The binder covered a two-part surface on protoporphyrinogen IX dehydrogenase [quinone] from Escherichia coli O157:H7: a helical patch rich in aromatic residues and methionine, and neighboring loops bearing arginines and histidines. All structures and binding effects described here were computed, and none was measured.

Target sequence: MKTLILFSTRDGQTREIASYLASELKELGIQADVANVHRIEEPQWENYDRVVIGASIRYGHYHSAFQEFVKKHATRLNSMPSAFYSVNLVARKPEKRTPQTNSYARKFLMNSQWRPDRCAVIAGALRYPRYRWYDRFMIKLIMKMSGGETDTRKEVVYTDWEQVANFAREIAHLTDKPTLK

Starting minibinder, 73 residues: SHLTPAQRAAARRFMRLVMEVDREAPRSPKDEDEDGRYSPAAIRRVRRERKARGKPSVKEEAEEMEKKYGFGD

The two are predicted to dock like this:
Amino acid sequence: MKTLILFSTRDGQTREIASYLASELKELGIQADVANVHRIEEPQWENYDRVVIGASIRYGHYHSAFQEFVKKHATRLNSMPSAFYSVNLVARKPEKRTPQTNSYARKFLMNSQWRPDRCAVIAGALRYPRYRWYDRFMIKLIMKMSGGETDTRKEVVYTDWEQVANFAREIAHLTDKPTLK
Amino acid sequence: SHLTPAQRAAARRFMRLVMEVDREAPRSPKDEDEDGRYSPAAIRRVRRERKARGKPSVKEEAEEMEKKYGFGD
């Protein structure tokens, strides 16, 4: 049985984290499929014994396709071992790396019918050269207001890859529990 | 922060505009690349629809902010 890893990304970092998780799981003897949640309508759920969904925040919001997927599939997601990871720049601050201390992740979990067994809040990356011009302008303004990096020629990866590796180990142990009914 | 109150207020208004435009963006897989970035055609479609409804342009607002407040480096 395999793990399904779905990602919702706006600049590629959430996808890179999904790929890293898949690689870590493979070293633990667990095969994983990685797919873009924006492009998948109905997974072949019977092929998987656990599911991971990662989603990034842009301008305070998760992508609507991610939210629609979770709403549509909440019953299925709750019937199997599952994990969620949120990706945002606020989590570059270590104290903002939990669902309880990160308001975007907390609000999503409070308002969702999906109840993942494990949650992580992972720092993303600034990828100014990859942004469209208005995203580059807006993200620079946000960074100016918060004292962050504003050199739009730079890419800065804040992702703590040791945190991601630890999360992969948590995912690997989800099937140590009784699964759904 | 290193922004004056006027600059901060302008930045917040602009952020609200960008968030509004983002909510109006199409959510079709054809409109996004593998990294979730919208195609130029999708962006043009949203801009055209906003103009038809008399809504502000992100480009014009960014240019005005840069001229008035010097944000644009």
């Amino acid at each position: 049985m395999k793990t399904l890893i779905l990602f919702s990304t706006r600049d590629g970092q959430t996808r890179e984290i999904a790929s890293y998780l898949a690689s870590e799981l493979k070293e633990l003897g667990i095969q994983a499929d990685v797919a873009n949640v924006h492009r998948i309508e109905e997974p072949q759920w019977e092929n998987y014994d656990r599911v991971v969904i990662g989603a990034s925040i842009r301008y305070g919001h998760y992508h609507s396709a991610f939210q629609e997927f979770v709403k549509k599939h909440a019953t299925r997601l709750n019937s199997m071992p599952s994990a969620f990871y949120s990706v945002n720049l606020v989590a570059r601050k270590p104290e903002k790396r939990t669902p309880q201390t990160n308001s975007y992740a907390r609000k999503f979990l409070m308002n969702s019918q999906w109840r993942p067994d494990r949650c992580a809040v992972i720092a993303g990356a600034l990828r100014y050269p990859r942004y469209r011009w208005y995203d580059r302008f807006m993200i620079k303004l946000i960074m100016k207001m918060s004292g962050g990096e504003t050199d739009t020629r730079k890419e800065v990866v804040y992702t703590d890859w040791e945190q991601v590796a630890n999360f992969a180990r948590e995912i690997a142990h989800l099937t140590d529990k009784p699964t759904l009914k | 922060s290193h922004l004056t109150p006027a600059q901060r207020a302008a930045a917040r208004r602009f952020m609200r505009l960008v968030m509004e435009v983002d909510r109006e963006a199409p959510r079709s897989p054809k409109d996004e690349d593998e990294d979730g970035r919208y195609s130029p055609a999708a962006i043009r479609r949203v801009r055209r629809e906003r103009k038809a409804r008399g809504k502000p342009s992100v480009k014009e607002e960014a240019e005005e902010m840069e001229k008035k407040y010097g944000f644009g480096d």

The binder laid helices 1 and 3 against the hydrophobic patch and an acidic loop against the polar region. Each variant was made from, and compared with, the best design up to that point, called the baseline.

## Variant 1: A62Q

When A62Q was introduced, predicted binding improved greatly. In helix 3, Gln62 lay against the target's Trp133 and Phe137 as alanine had, but its longer side chain probably covered more of those rings. The binder's Met15 also gained contact with target Tyr59, and its Val18 with target Tyr134. This variant became the baseline.

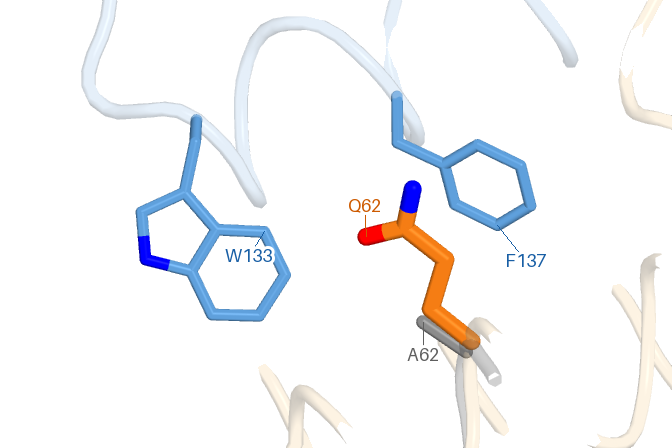
A62Q beside target Trp133 and Phe137, with the old side chain gray, the new one orange and target residues blue. The close-ups each come from a single predicted structure, whose polar contacts are dashed; the description keeps to bonds found in a majority of the models.

## Variant 2: D33E

Carrying D33E, the binder was predicted to be far weaker than the baseline. Its loop residue Asp33 had made a backbone hydrogen bond to target Arg39, whereas the variant could not be placed reliably. The charge was unchanged, and the contacts did not explain the loss.

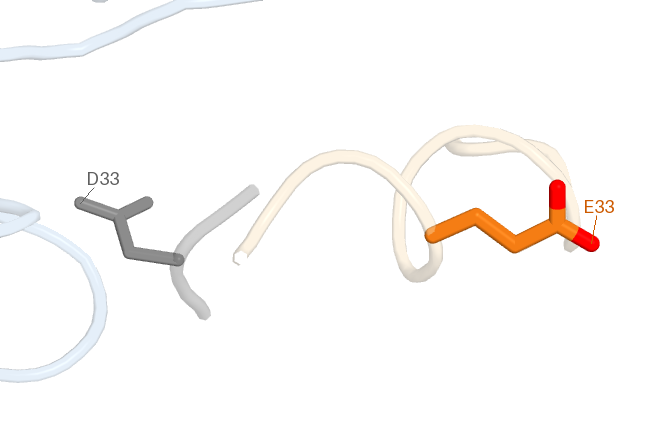
D33E, with the old binder laid onto the new pose and no target residue near enough to draw.

## Variant 3: M15V/D22Q/E66Y

With M15V/D22Q/E66Y included, the binder was expected to fall far short of the baseline. Its Met15 had touched target Tyr59 and Met138, its Asp22 had formed salt bridges with target Arg10 and Arg132, and its Glu66 had rested on target Phe137. No dependable pose emerged. Lost charge pairing was one possible cause, but no substitution was isolated.

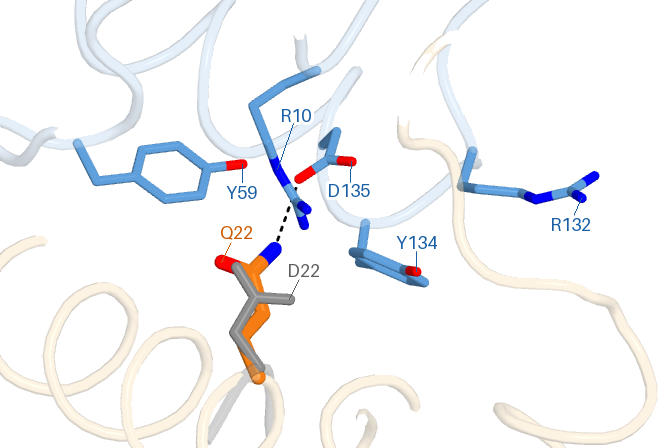
D22Q among target Arg10, Tyr59, Arg132, Tyr134 and Asp135.

## Variant 4: V18L/P26A/K59R

Introducing V18L/P26A/K59R improved predicted binding. In helix 1, Leu18 kept valine's contacts with target Tyr59 and Tyr134 and also reached Met138, suggesting a better-filled hydrophobic space. The binder's Ala26 grazed target His63, where proline had lacked a steady partner, and its Arg59 lay on target Trp133 as lysine had. All three substitutions were carried forward.

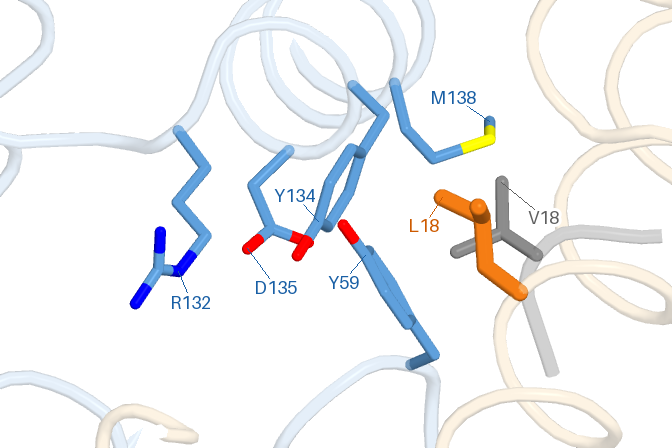
V18L among target Tyr59, Arg132, Tyr134, Asp135 and Met138.

## Variant 5: E24Q/Y38P/V58I

Carrying E24Q/Y38P/V58I, the binder was predicted to be stronger than the baseline. In helix 3, Ile58 retained valine's contacts with target Trp133 and Tyr134, perhaps fitting more snugly with its extra carbon. The binder's Pro38 gave up tyrosine's backbone hydrogen bond to target Arg132, while its Asp22 switched salt-bridge partners from target Arg10 to Arg132. Binder position 24 made no lasting contact before or after. The three substitutions entered the baseline together, their separate contributions unknown.

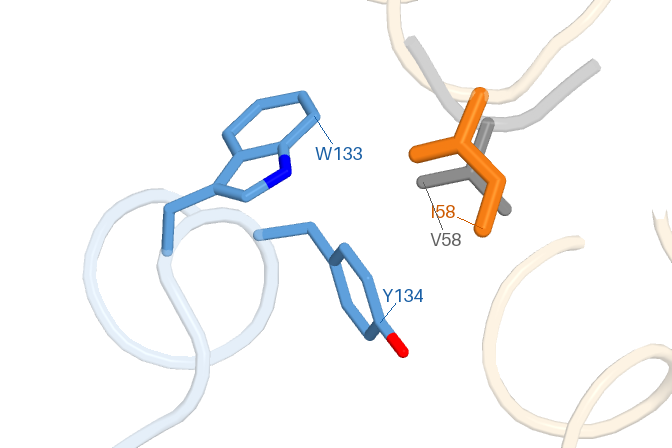
V58I beside target Trp133 and Tyr134.

## Variant 6: P38Y/R59F/D73Q

As long as P38Y/R59F/D73Q was included, the binder was expected to trail the baseline by a wide margin. Its restored Tyr38 regained the backbone hydrogen bond to target Arg132 and leaned on target Arg10. Its Phe59 stayed on target Trp133, and its terminal Gln73 lost aspartate's faint contact with target Lys144. These contacts did not account for so large a drop.

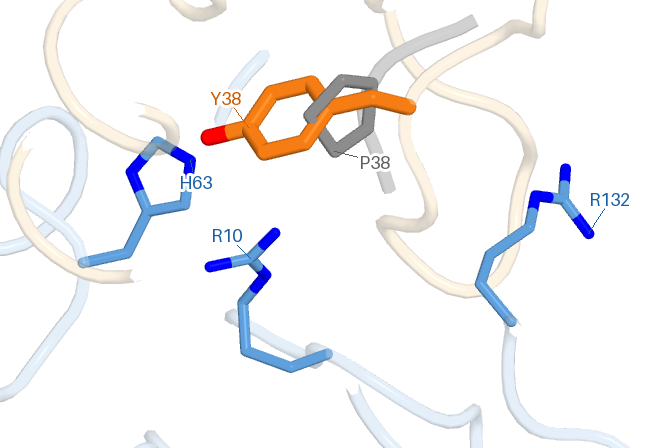
P38Y with target Arg10, His63 and Arg132.

## Variant 7: D22L/P38F/K68H

When D22L/P38F/K68H was introduced, predicted binding weakened sharply, and the binder's placement became uncertain. Its Asp22 had paired with target Arg132, which its Pro38 only brushed, and its Lys68 had lacked a steady partner. Leucine cannot form a salt bridge, so this result, like variant 3, suggested that the acid mattered without isolating it.

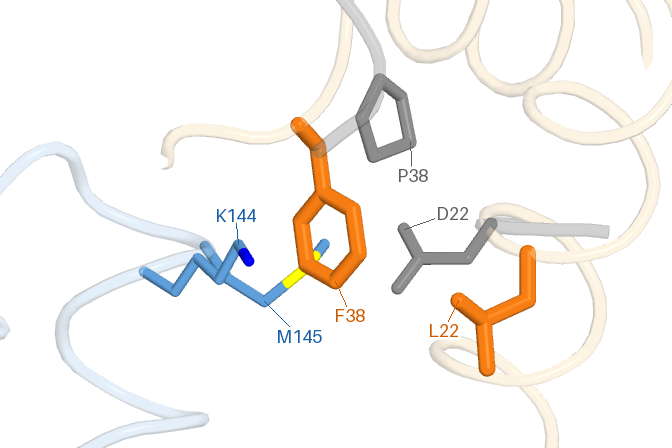
P38F and D22L, with the old binder laid onto the new pose and target Lys144 and Met145 drawn.

## Variant 8: M15K/R16K/R59E

Carrying M15K/R16K/R59E, the binder was predicted to be weaker than the baseline. Its Lys15 kept methionine's contacts with target Tyr59 and Met138, its Glu59 remained on target Trp133, and position 16 stayed off the interface. An acid may have suited the electron-rich tryptophan ring less well than arginine did. The binder's Glu32 also lost its hydrogen bond to target His38.

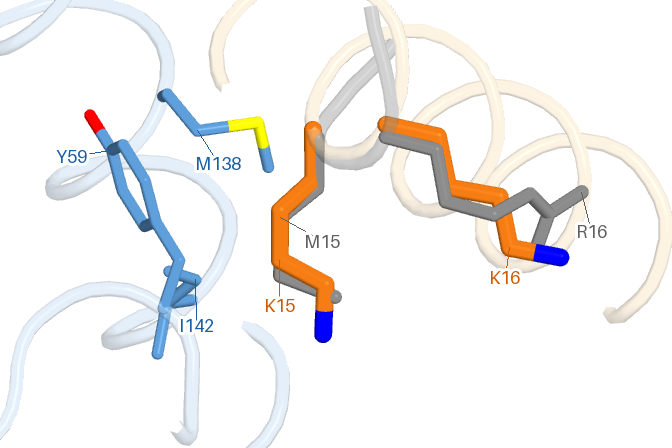
M15K and R16K with target Tyr59, Met138 and Ile142.

## Variant 9: L18V/R59K/Q62A

With L18V/R59K/Q62A included, the binder was expected to underperform the baseline. All three substitutions restored starting residues. The binder's Lys59 still met target Trp133, but its Val18 no longer reached target Met138, nor its Ala62 target Phe137. This supported the idea that longer side chains at 18 and 62 covered the patch better.

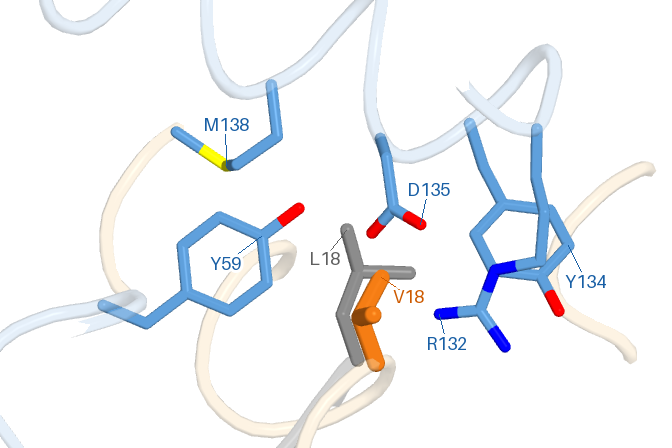
L18V among target Tyr59, Arg132, Tyr134, Asp135 and Met138.

## Variant 10: M15K/E32L/R59K

When M15K/E32L/R59K was introduced, predicted binding stayed about the same. In the binder's loop, Leu32 lost glutamate's hydrogen bonds to target His38 and His63 but kept the backbone bond to target Arg39. Both new lysines preserved their predecessors' contacts. Lys15 thus seemed an unlikely sole cause of the decline in variant 8, although opposing effects could have cancelled here. The baseline was retained.

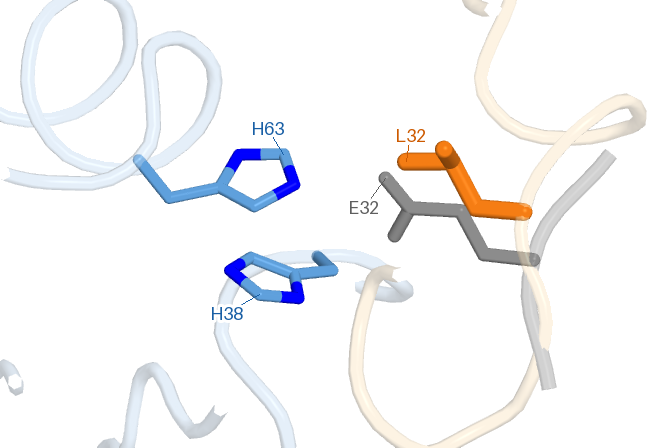
E32L beside target His38 and His63.

## Variant 11: A11N/G36L/R59M

Carrying A11N/G36L/R59M, the binder was predicted to be much weaker, with no trustworthy pose. Its Ala11 had skimmed target Met138, Leu141 and Met145, and its Arg59 had lain on target Trp133. Its loop residue Gly36 had sat lightly against target Thr9, Arg10, His38 and His63. Leucine may have crowded that spot or disfavored a turn that glycine allowed, though the other substitutions could have contributed.

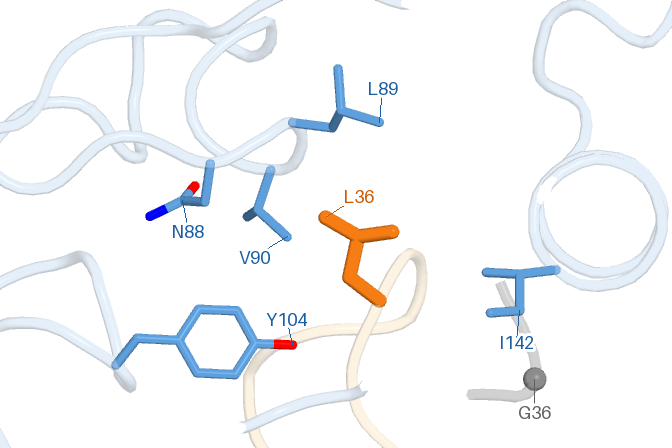
G36L, with the old binder laid onto the new pose and target Asn88, Leu89, Val90, Tyr104 and Ile142 drawn.

## Variant 12: S1F

As long as S1F was included, the binder was expected to lag slightly behind the baseline. Its Ser1 had shared a backbone-to-backbone hydrogen bond with target Lys144, which phenylalanine exchanged for packing against that lysine. The binder's Arg8 also left target Met145. The new packing apparently did not quite repay those losses.

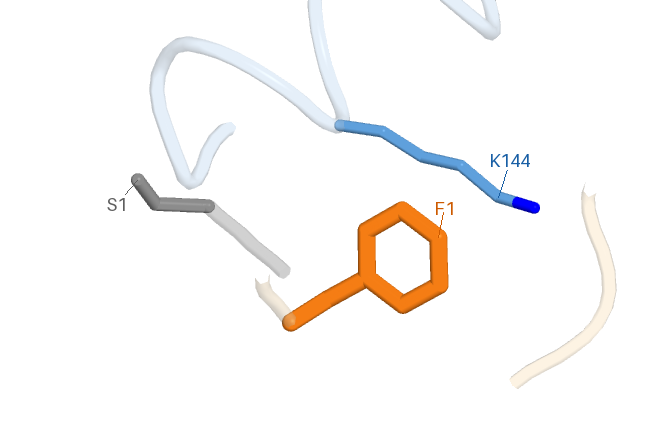
S1F near target Lys144, with the old binder laid onto the new pose.

## Variant 13: A11M/M15L/R59V

Introducing A11M/M15L/R59V weakened predicted binding. In helix 1, Met11 pressed on target Leu141, which alanine had only grazed, and Leu15 kept the contacts with target Tyr59 and Met138. The binder's Val59 still met target Trp133, perhaps covering less of it. Contacts from binder Arg8 to target Met145 and from binder Glu32 to target His38 disappeared, but no single cause stood out.

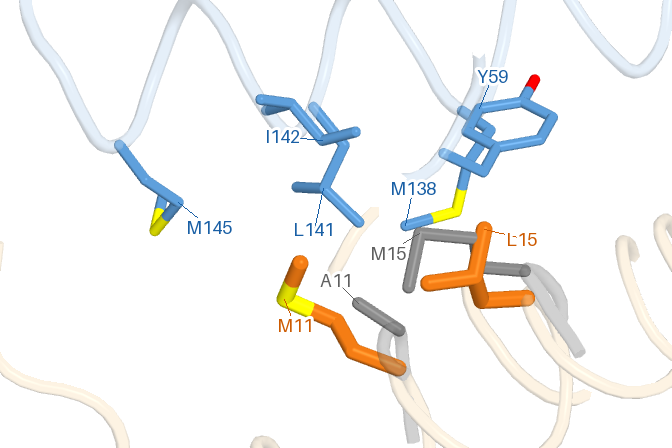
M15L and A11M with target Tyr59, Met138, Leu141, Ile142 and Met145.

## Variant 14: M19N/Q62V/F71E

Carrying M19N/Q62V/F71E, the binder was predicted to be weaker than the baseline. In helix 1, Asn19 stayed on target Tyr59 and hydrogen-bonded to its backbone, but lost methionine's contact with target His61. The binder's Val62 still met target Trp133 and Phe137, while its Glu71 remained on target Leu141 and added a salt bridge to target Lys144. The polar gains may not have offset the loss of large hydrophobic side chains.

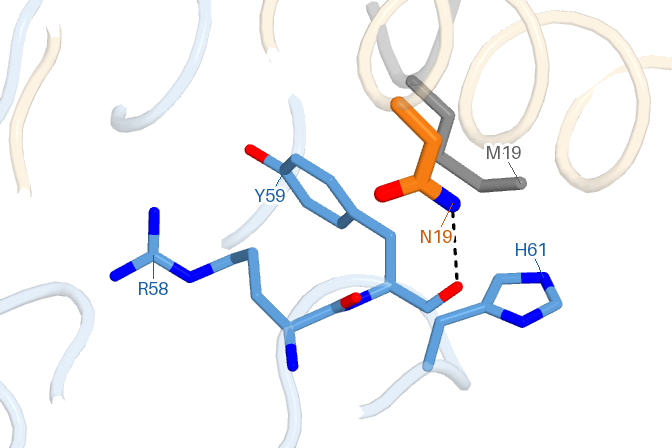
M19N beside target Arg58, Tyr59 and His61.

## Variant 15: S1I

With S1I included, the binder was expected to underperform the baseline. Its Ile1 settled against target Lys144 and Met145, but serine's backbone hydrogen bond was gone, and binder Arg8 again lost target Met145. Together with S1F, this suggested that hydrophobic bulk disturbed a more favorable arrangement of the N-terminus.

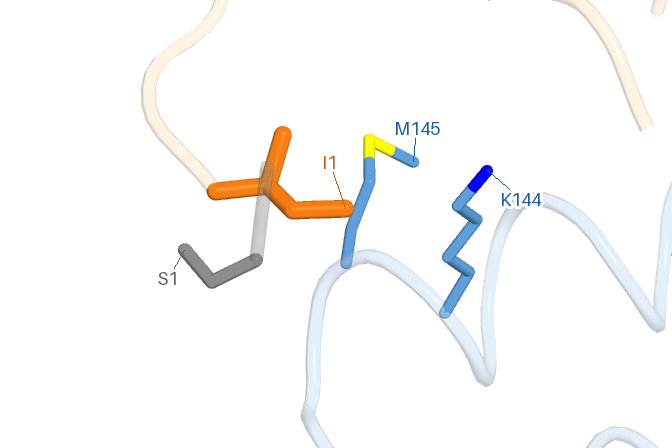
S1I beside target Lys144 and Met145.

## Variant 16: R8M/A11Q/D35H

When R8M/A11Q/D35H was introduced, predicted binding weakened. In helix 1, Met8 lost arginine's contact with target Met145, while Gln11 rested on target Met138. The binder's His35 kept the backbone hydrogen bond to target Arg10 but lost aspartate's salt bridge to target Arg15. Binder Glu34 took over that pairing, perhaps compensating only in part.

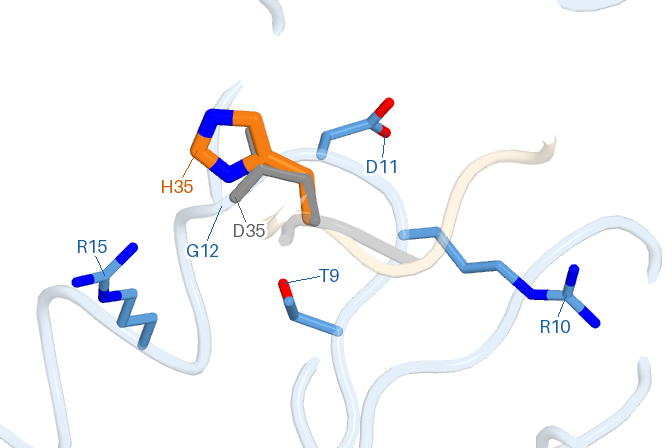
D35H among target Thr9, Arg10, Asp11, Gly12 and Arg15.

## What the predictions favored

The best design was variant 5, which carried V18L/E24Q/P26A/Y38P/V58I/K59R/A62Q. It was predicted to bind far better than the starting design, with a confidently modelled interface.

Final sequence: SHLTPAQRAAARRFMRLLMEVDRQAARSPKDEDEDGRPSPAAIRRVRRERKARGKPSIREEQEEMEKKYGFGD

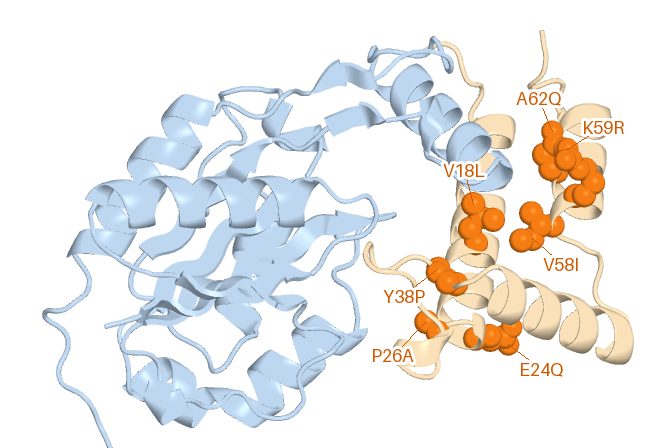
The whole final complex, with the target pale blue, the binder pale orange and side chains that differ from the start as orange spheres.

The predictions favored thorough coverage of the target's hydrophobic patch. In binder helix 1, the sizeable nonpolar Phe14, Met15, Leu18 and Met19 together covered target Tyr59, His61, Tyr134, Phe137 and Met138. In helix 3, hydrophobic Ile58 and the long side chains of Arg59, Gln62, Met65 and Glu66 covered target Trp133, Tyr134 and Phe137, while binder Phe71 met target Leu141. Of the gains, only that from Gln62 was isolated.

At the polar region, the predictions favored aspartates at binder positions 22 and 35, facing target Arg132 and Arg15, and aspartate over glutamate at 33. They argued against bulky hydrophobic residues in place of binder Ser1. Less certainly, because the substitutions came in groups, they also argued against enlarging the binder's Ala11 or Gly36, replacing its Pro38 with an aromatic residue, or making its Met19 and Phe71 polar.